Designing a minibinder for a SnoaL-like domain-containing protein

The target, a SnoaL-like domain-containing protein from Actinomycetes: MATEATTAAEATAAAGTWSARAVAEKFVERLGRQDPEGIQELFAEEIDWYVPGNDALPWTGRRTRREEVAPYFTTMWPHFVPGRSEVALERVVVDGGDVVLLAVWTHTVAATGKEFTTPAAMHLVVEDGRIVRMHLYEDTLTVAAAFDAG

The starting binder, 84 residues long: SEEELKRRAYERVMADPEARSLFERYRRAYARYKATGDPAAKEEARRAYHALMSKLGDGEFLFLVKRYAAENDPNFTIVLFSPQ

The two are predicted to dock like this:
């Protein structure tokens, strides 16, 4: 009864929209290439963005608009020594529009010279081929300690 | 389609002896780093990674490593290194 019409509509939508896994994979690759504008283009106009932190880490906190995405990276990256960051991607979990990237991040803090490694989970929610939510979960004690000169 | 684009990328890399050699060097060097903690092995992997990335288009690296893992080594670790 509704089977043929529903199937056709789903096929049409899928043909015009990247899967959640494909969008997340583009995100990771562009992140690795340090392409902030390319990362920003993957996001919807209105977003639910959260990176934990505090005022001493000016890139952290909440963002609500696509155009705030590239500035997050361009604010954050100068705080790390160029060429010394890495992401070890351990697993990608996908359930519908939810993607969880399980990874280990390594950075060297420019101001202190301290290297840190933190496990992290990055939760992406994809709707209509665009990222509408990015929430980062990481070891904030380790990160904060790396920025502490004393 | 995504699958066809991914297959073409993999086949292109495997048909290019230089790219194939860089991918192999990247894999082996990082495995040595994981096994030994040797920072020189990580530096070798980083150099091979960047040289390989200069030959790859958008999205091709992750597809390459995932297909390699599926066909050869399901425990293969994927690492991305920041540019300089």
């Amino acid at each position: 009864m509704a089977t043929e019409a529903t199937t056709a509509a789903e096929a049409t939508a899928a043909a015009g929209t990247w899967s959640a896994r494909a969008v997340a994979e583009k995100f990771v690759e562009r992140l690795g290439r340090q392409d902030p504008e390319g990362i920003q283009e993957l996001f919807a106009e209105e977003i639910d963005w959260y990176v934990p932190g505090n005022d001493a880490l000016p890139w952290t906190g909440r963002r609500t608009r696509r155009e705030e995405v590239a500035p997050y990276f361009t604010t954050m990256w100068p705080h790390f020594v160029p060429g010394r960051s890495e992401v070890a991607l351990e697993r990608v979990v996908v359930d519908g529009g939810d993607v969880v990237l399980l990874a280990v991040w390594t950075h060297t803090v420019a101001a202190t010279g301290k290297e840190f490694t933190t496990p992290a989970a990055m939760h992406l929610v994809v709707e209509d081929g665009r990222i509408v939510r990015m929430h980062l979960y990481e070891d904030t004690l380790t990160v904060a300690a790396a920025f502490d000169a004393g | 389609s995504e699958e066809e684009l991914k297959r073409r990328a993999y086949e292109r890399v495997m048909a290019d002896p230089e790219a194939r050699s860089l991918f192999e060097r990247y894999r082996r060097a990082y495995a040595r780093y994981k096994a030994t903690g040797d920072p020189a092995a990580k530096e070798e992997a980083r150099r091979a990674y960047h040289a390989l990335m200069s030959k790859l288009g958008d999205g091709e690296f992750l597809f390459l490593v995932k297909r390699y893992a599926a066909e050869n080594d399901p425990n293969f670790t994927i690492v991305l290194f920041s540019p300089q």

The site spans a target helix, where V28 sits among the charged E25, E29, R30 and R33, and a loop leading into the strand from E86 to L89. Binder residues 78 to 83 run alongside that loop and strand, making backbone hydrogen bonds. The binder's third helix offers K42 and R46 to target E86, while its fourth meets the target helix.

All structures here are computed rather than measured, and each substitution's effect is inferred from how a structure prediction model rates the interface. Every step starts from the working design, the best so far.

Q: Step 1 makes V79E in the binder's strand. What happens?

A: Binding is predicted to be greatly impaired. V79 rests against target A88, and with glutamate the binder cannot be placed reliably. A negative charge probably suits neither that small nonpolar surface nor nearby target E86. The starting sequence remains the working design.

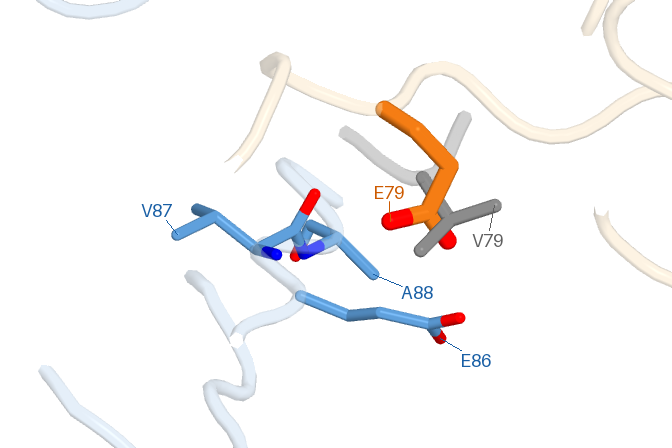
V79E, with the old side chain gray, the new one orange, and target E86, V87 and A88 blue. Only one of the repeated predictions is pictured each time, with dashes for its possible hydrogen bonds; the discussion ignores those that don't recur across predictions.

Q: What does the neighboring substitution L80K do in step 2?

A: It is predicted to impair binding severely and is dropped. L80 touches target V28 and pairs its backbone with target V87, whereas the variant has no dependable placement. Lysine may fit poorly between the target's helix and strand.

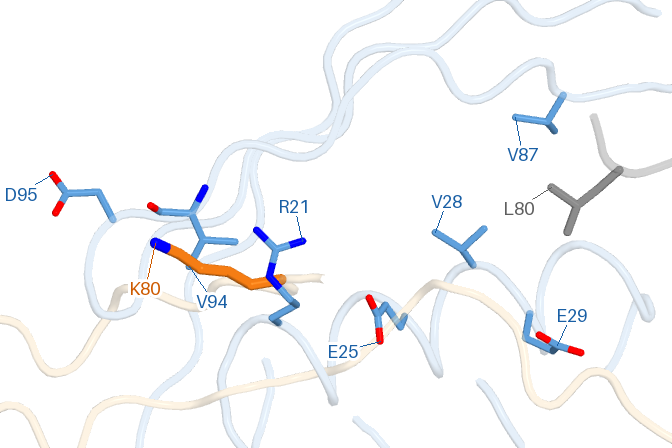
L80K laid onto the earlier design's pose, with target residues including E25, V28, E29 and V87.

Q: Step 3 puts D58W in the loop before the fourth helix. How does it fare?

A: The prediction is impaired binding, so D58 stays. Tryptophan reaches target V28 and E29 but gives up aspartate's salt bridge to target R30. Binder M53, F61 and L80 also lose contacts with that helix, suggesting that the ring displaces more than it supplies.

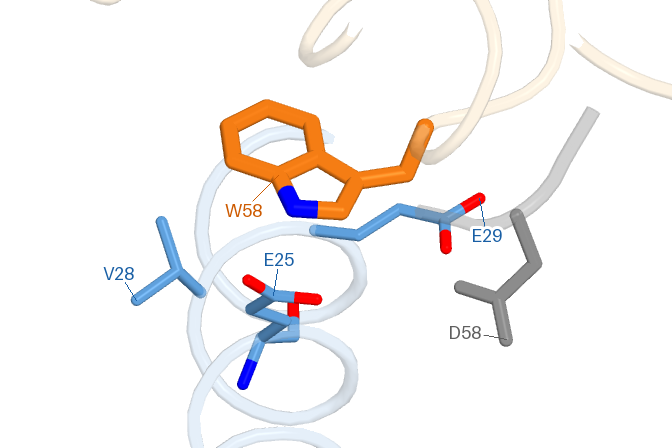
D58W near target E25, V28 and E29, with the old binder laid onto the new pose.

Q: What follows from K42R, in the third helix, in step 4?

A: This substitution is predicted to impair binding and is not kept. Arginine retains the salt bridge to target E86 but not lysine's close packing, and binder R46 loses its own bridge to that glutamate. Shape appears to matter here as well as charge.

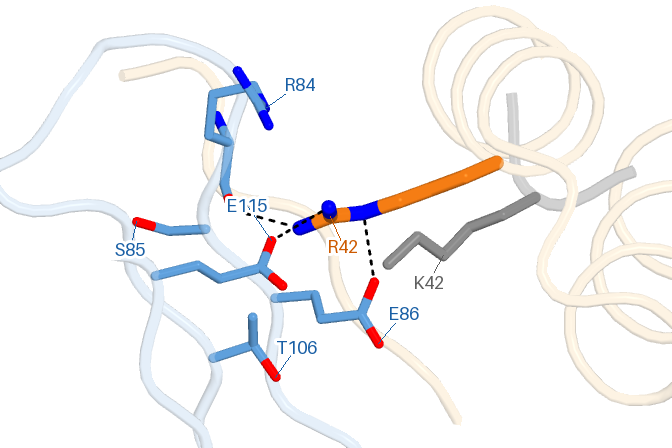
K42R with target residues including R84, E86 and E115.

Q: Step 5 makes L62K in the fourth helix. What is the result?

A: Predicted binding is heavily impaired, and leucine stays. L62 lies against target E25 and V28, with a backbone hydrogen bond to E29. Lysine leaves the binder's position uncertain, perhaps because this spot needs nonpolar contact despite the surrounding acids.

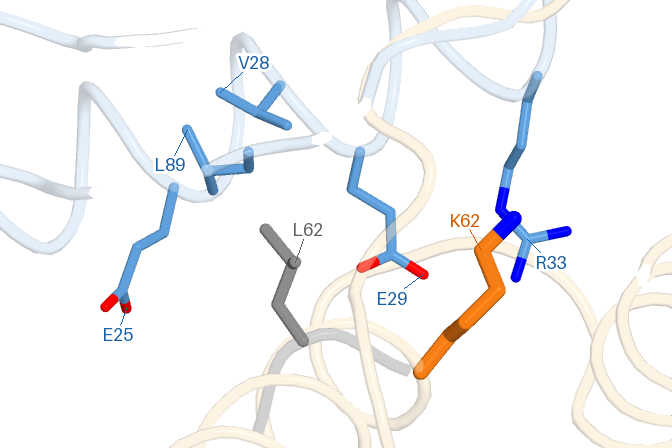
L62K laid onto the earlier design's pose, with target residues including E25, V28 and E29.

Q: How does the strand take V79F in step 6?

A: The change is predicted to impair binding greatly and is discarded. Phenylalanine keeps valine's contact with target A88 and extends to target E86, while binder R46 loses its salt bridge there. Contacts appear elsewhere too, so the size of the setback is not well explained.

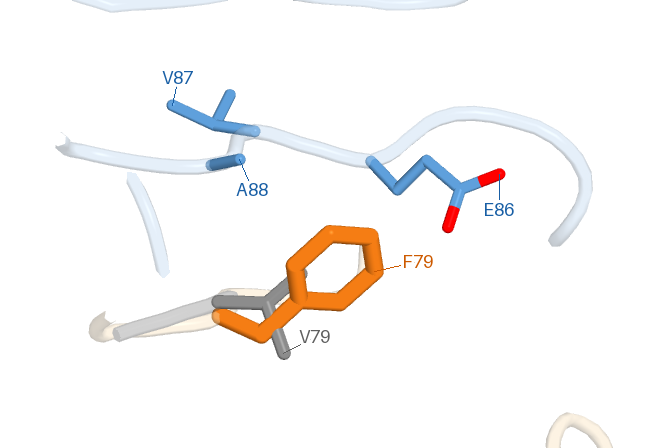
V79F beside target E86, V87 and A88.

Q: Step 7 makes F81K, farther along the strand. What happens?

A: A large impairment of binding is predicted, so F81 stays. Its ring lies against target E86. Lysine could in principle pair with that acid, yet no reliable complex emerges, suggesting that the ring's packing is worth more than an opposite charge.

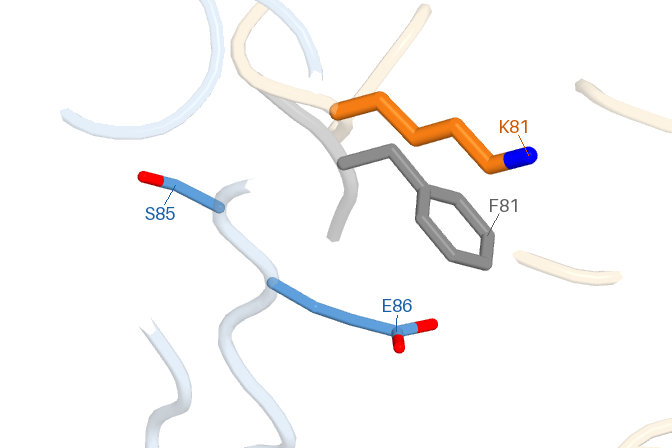
F81K beside target S85 and E86.

Q: What comes of R46T+V79N+S82Y, spanning the third helix, strand and tail, in step 8?

A: Together they are predicted to impair binding severely, and none is kept. R46 bonds to target G83 and E86, V79 touches target A88, and S82 hydrogen-bonds to target S85. The variant has no trustworthy placement, and the blame cannot be divided.

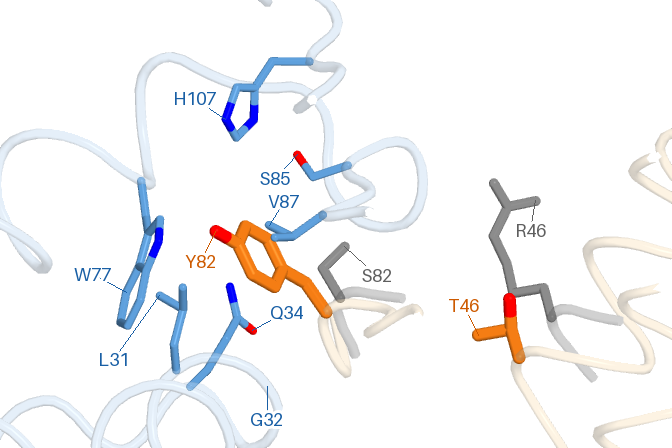
S82Y and R46T with target residues including Q34, W77, S85 and H107.

Q: Step 9 puts P83T in the tail. How does it compare?

A: Binding is predicted to be impaired, so proline remains. Threonine preserves contact with target R33 and adds hydrogen bonds to target Q34. However, the backbone bond to target G83 disappears, as does binder R46's bridge to target E86. Proline's rigidity may help align the tail.

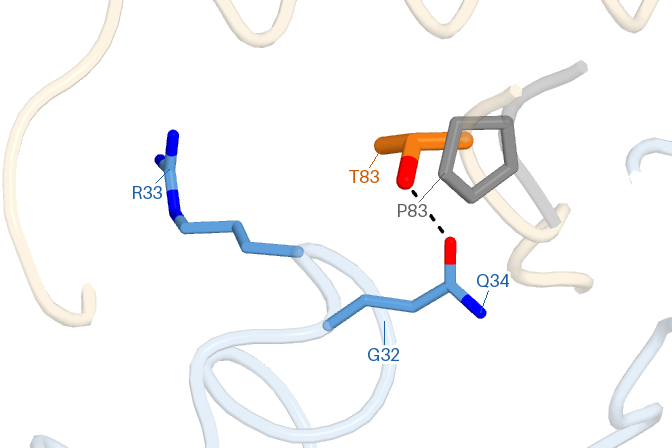
P83T beside target G32, R33 and Q34.

Q: Step 10 changes the first, third and fourth helices with E2L+Y49L+K66F. What results?

A: The set is predicted to impair binding greatly and is dropped. E2's contacts with target W18 and A22 give way to leucine grazing target E25. F66 lacks lysine's salt bridge to that same glutamate, and position 49 has no lasting target contact either way. The binder also shifts, making any single cause hard to identify.

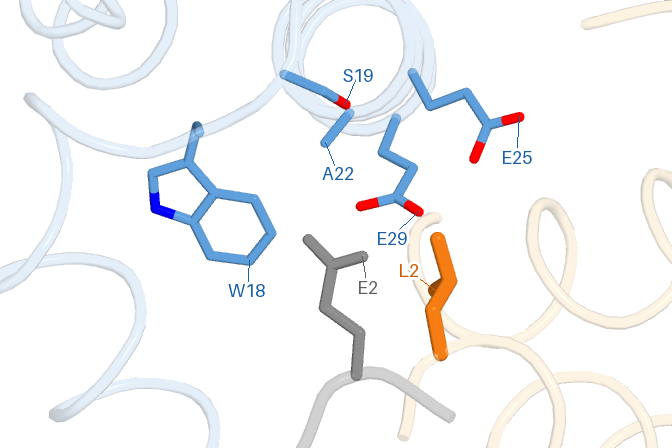
E2L with target W18, S19, A22, E25 and E29.

Q: What does Q84L, at the binder's C terminus, do in step 11?

A: It is predicted to impair binding sharply, and Q84 stays. Glutamine only skims target P82 and G83, whereas leucine nestles among target F27, L31, F73, W105 and M122. The binder shifts, losing the salt bridges from R46 to target E86 and from D58 to target R30. Reaching that hydrophobic cluster may cost too much elsewhere.

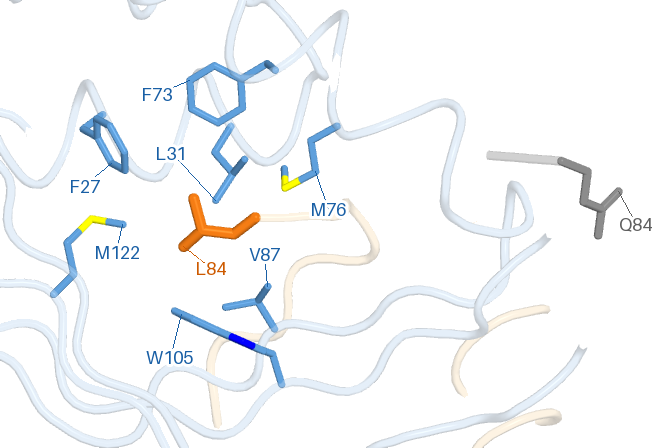
Q84L with target residues including F27, L31, F73, W105 and M122, the old binder laid onto the new pose.

Q: Step 12 makes G59P at the start of the fourth helix. What happens?

A: This substitution is predicted to improve binding and enters the working design. Glycine hardly reaches target E29, while proline sits against target R33. The binder shifts, its Y30 gaining a hydrogen bond to target E86 and its D58 losing the bridge to target R30. Proline often suits a helix's first turn and may steady this junction.

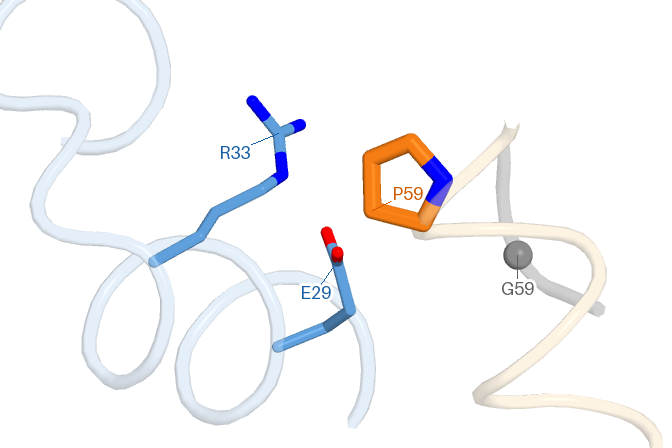
G59P near target E29 and R33, with the old binder laid onto the new pose.

Q: How does T77I+F81V+Q84M, in and around the strand, fare in step 13?

A: Predicted binding is severely impaired, so the set is rejected. T77 and Q84 only brush the target, while F81 leans on target E86. The variant cannot be positioned with confidence. Losing the ring is a plausible cause, given step 7, but is not isolated here.

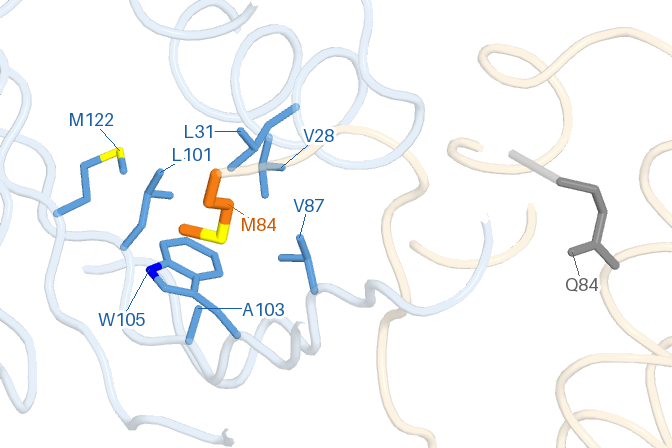
Q84M laid onto the earlier design's pose, with target residues including L31, W105 and M122.

Q: Step 14 alters the second helix, third helix and strand with Y30R+K42E+F81W. What follows?

A: Binding is predicted to be greatly impaired, and the working design stands. The original residues all meet target E86, and without them no reliable arrangement is found. K42E turns a salt-bridge partner into a like charge, though either bulkier replacement could also interfere.

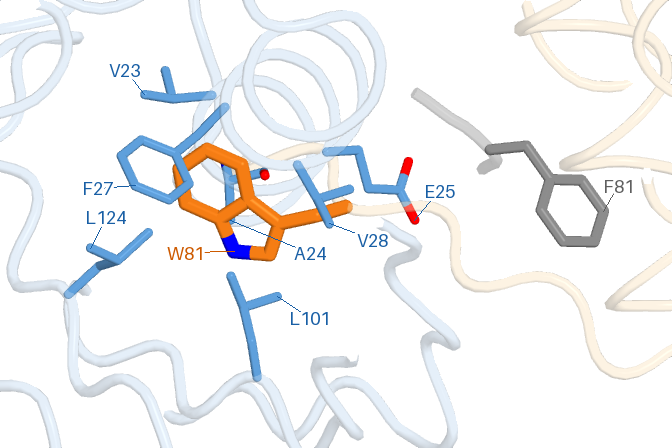
F81W laid onto the earlier design's pose, with target residues including A24, F27 and V28.

Q: Step 15 alters the third helix, fourth helix and strand with P39R+R67L+L80E. What follows?

A: The combination is predicted to improve binding and is carried forward. R39 forms a salt bridge to target E115 where proline had no steady contact, although it also approaches target R84. L67 still touches target E25 without arginine's salt bridge, and binder K6 gains one there. E80 keeps leucine's contact with target G32 and backbone bond to V87, but leaves target E29. Position 80 can therefore hold a charge in this setting, though no substitution earns individual credit.

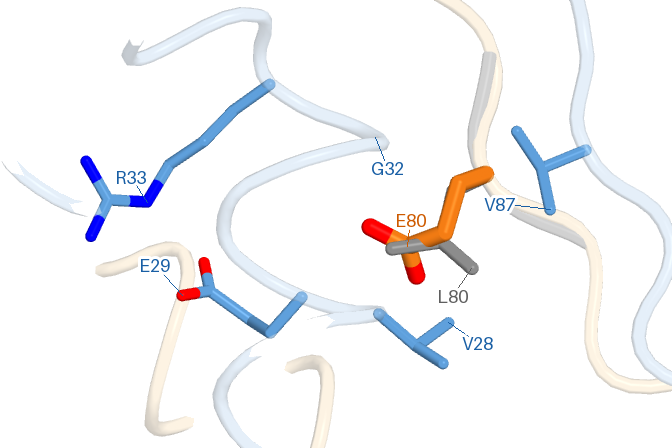
L80E with target V28, E29, G32, R33 and V87.

Q: What does K66L, in the fourth helix, do in step 16?

A: Improved binding is predicted, and L66 joins the working design. By now K66 has no steady target contact, and neither does its replacement. Elsewhere, binder E2 gains hydrogen bonds to target S19 and contact with A22, while binder P83 loses contact with target Q34. The effect seems indirect, and the contacts do not reveal its cause.

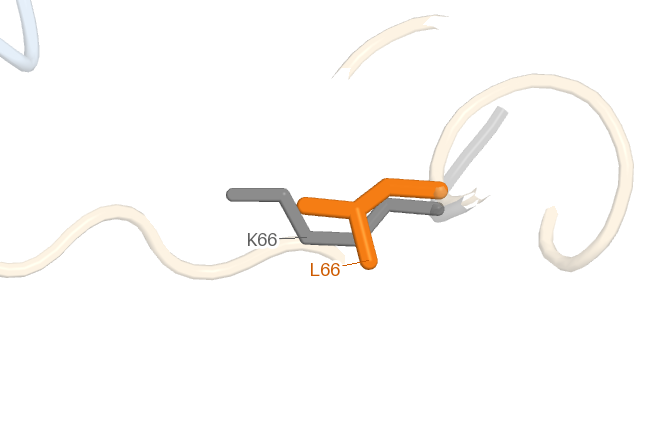
K66L, with no target residue close enough to be drawn.

Q: Step 17 makes R46Q+P59T+E80R across the third helix, fourth helix and strand. What is the result?

A: These substitutions are predicted to impair binding and are set aside. Q46 keeps the hydrogen bond to target G83 but cannot form the salt bridge to E86. T59 still meets target R33, and both T59 and R80 add hydrogen bonds to the target helix. Those gains may not offset the lost bridge and binder E2's lost contacts with target W18 and A22.

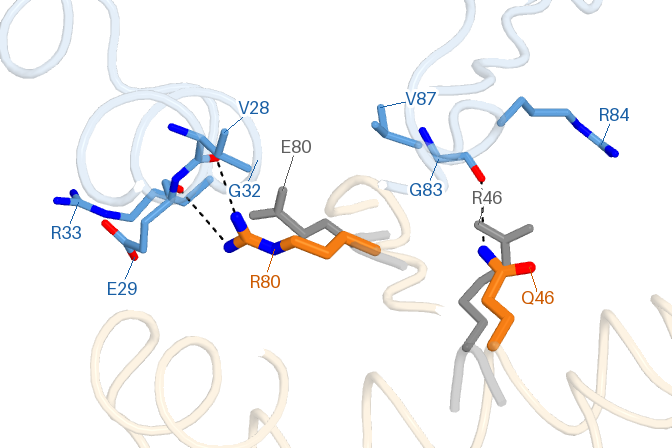
E80R and R46Q with target residues including V28, E29, G32 and G83.

Q: How does E2A+V79D+Q84S, in the first helix, strand and tail, fare in step 18?

A: It is predicted to impair binding severely and is not adopted. Alanine removes the side chain that meets target W18, S19 and A22, aspartate replaces the valine against target A88, and serine replaces a glutamine that only grazes the target. No dependable complex results. V79D echoes step 1, but its share is unknown.

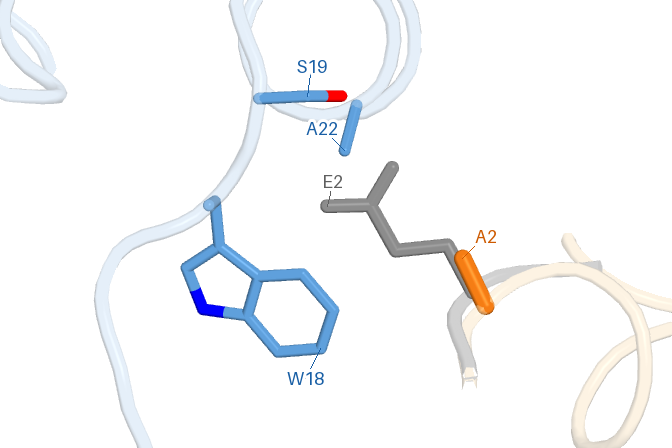
E2A laid onto the earlier design's pose, with target W18, S19 and A22.

The best design comes from step 16 and carries P39R+G59P+K66L+R67L+L80E. Together these substitutions are predicted to improve binding greatly over the start, with a confidently modelled interface.

The final sequence: SEEELKRRAYERVMADPEARSLFERYRRAYARYKATGDRAAKEEARRAYHALMSKLGDPEFLFLVLLYAAENDPNFTIVEFSPQ

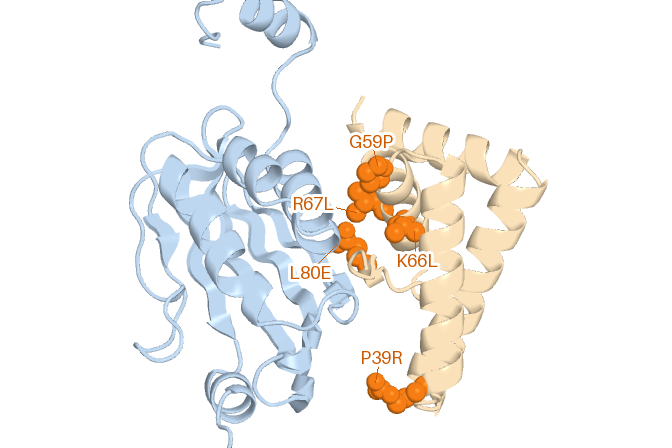
The whole final complex, with the target pale blue, the binder pale orange, and side chains that differ from the start as orange spheres.

For this target, the predictions favor a binder segment whose backbone, at positions 78, 80, 82 and 83, pairs with target L89, V87, S85 and G83. Along it they prefer a compact nonpolar valine at 79, phenylalanine at 81 and a rigid proline at 83. Position 80 accepts leucine or, with its accompanying substitutions, glutamate.

They also favor positive side chains on the third helix, with K42 and R46 facing target E86 and R39 facing target E115. Against the target helix, the favored arrangement has binder P59 on target R33, acidic E60 bridging to target R30 and R33, and nonpolar F63 and L67 covering the patch around target E25 and V28. Binder E2 and K6 extend the interface to target S19 and E25, and leucine is preferred to lysine at the noncontacting position 66.

The predictions argue against an acid or a large ring at binder position 79, against lysine at 62, 80 or 81 in the starting design, and against buying new contacts at the expense of the salt bridge from binder R46 to target E86.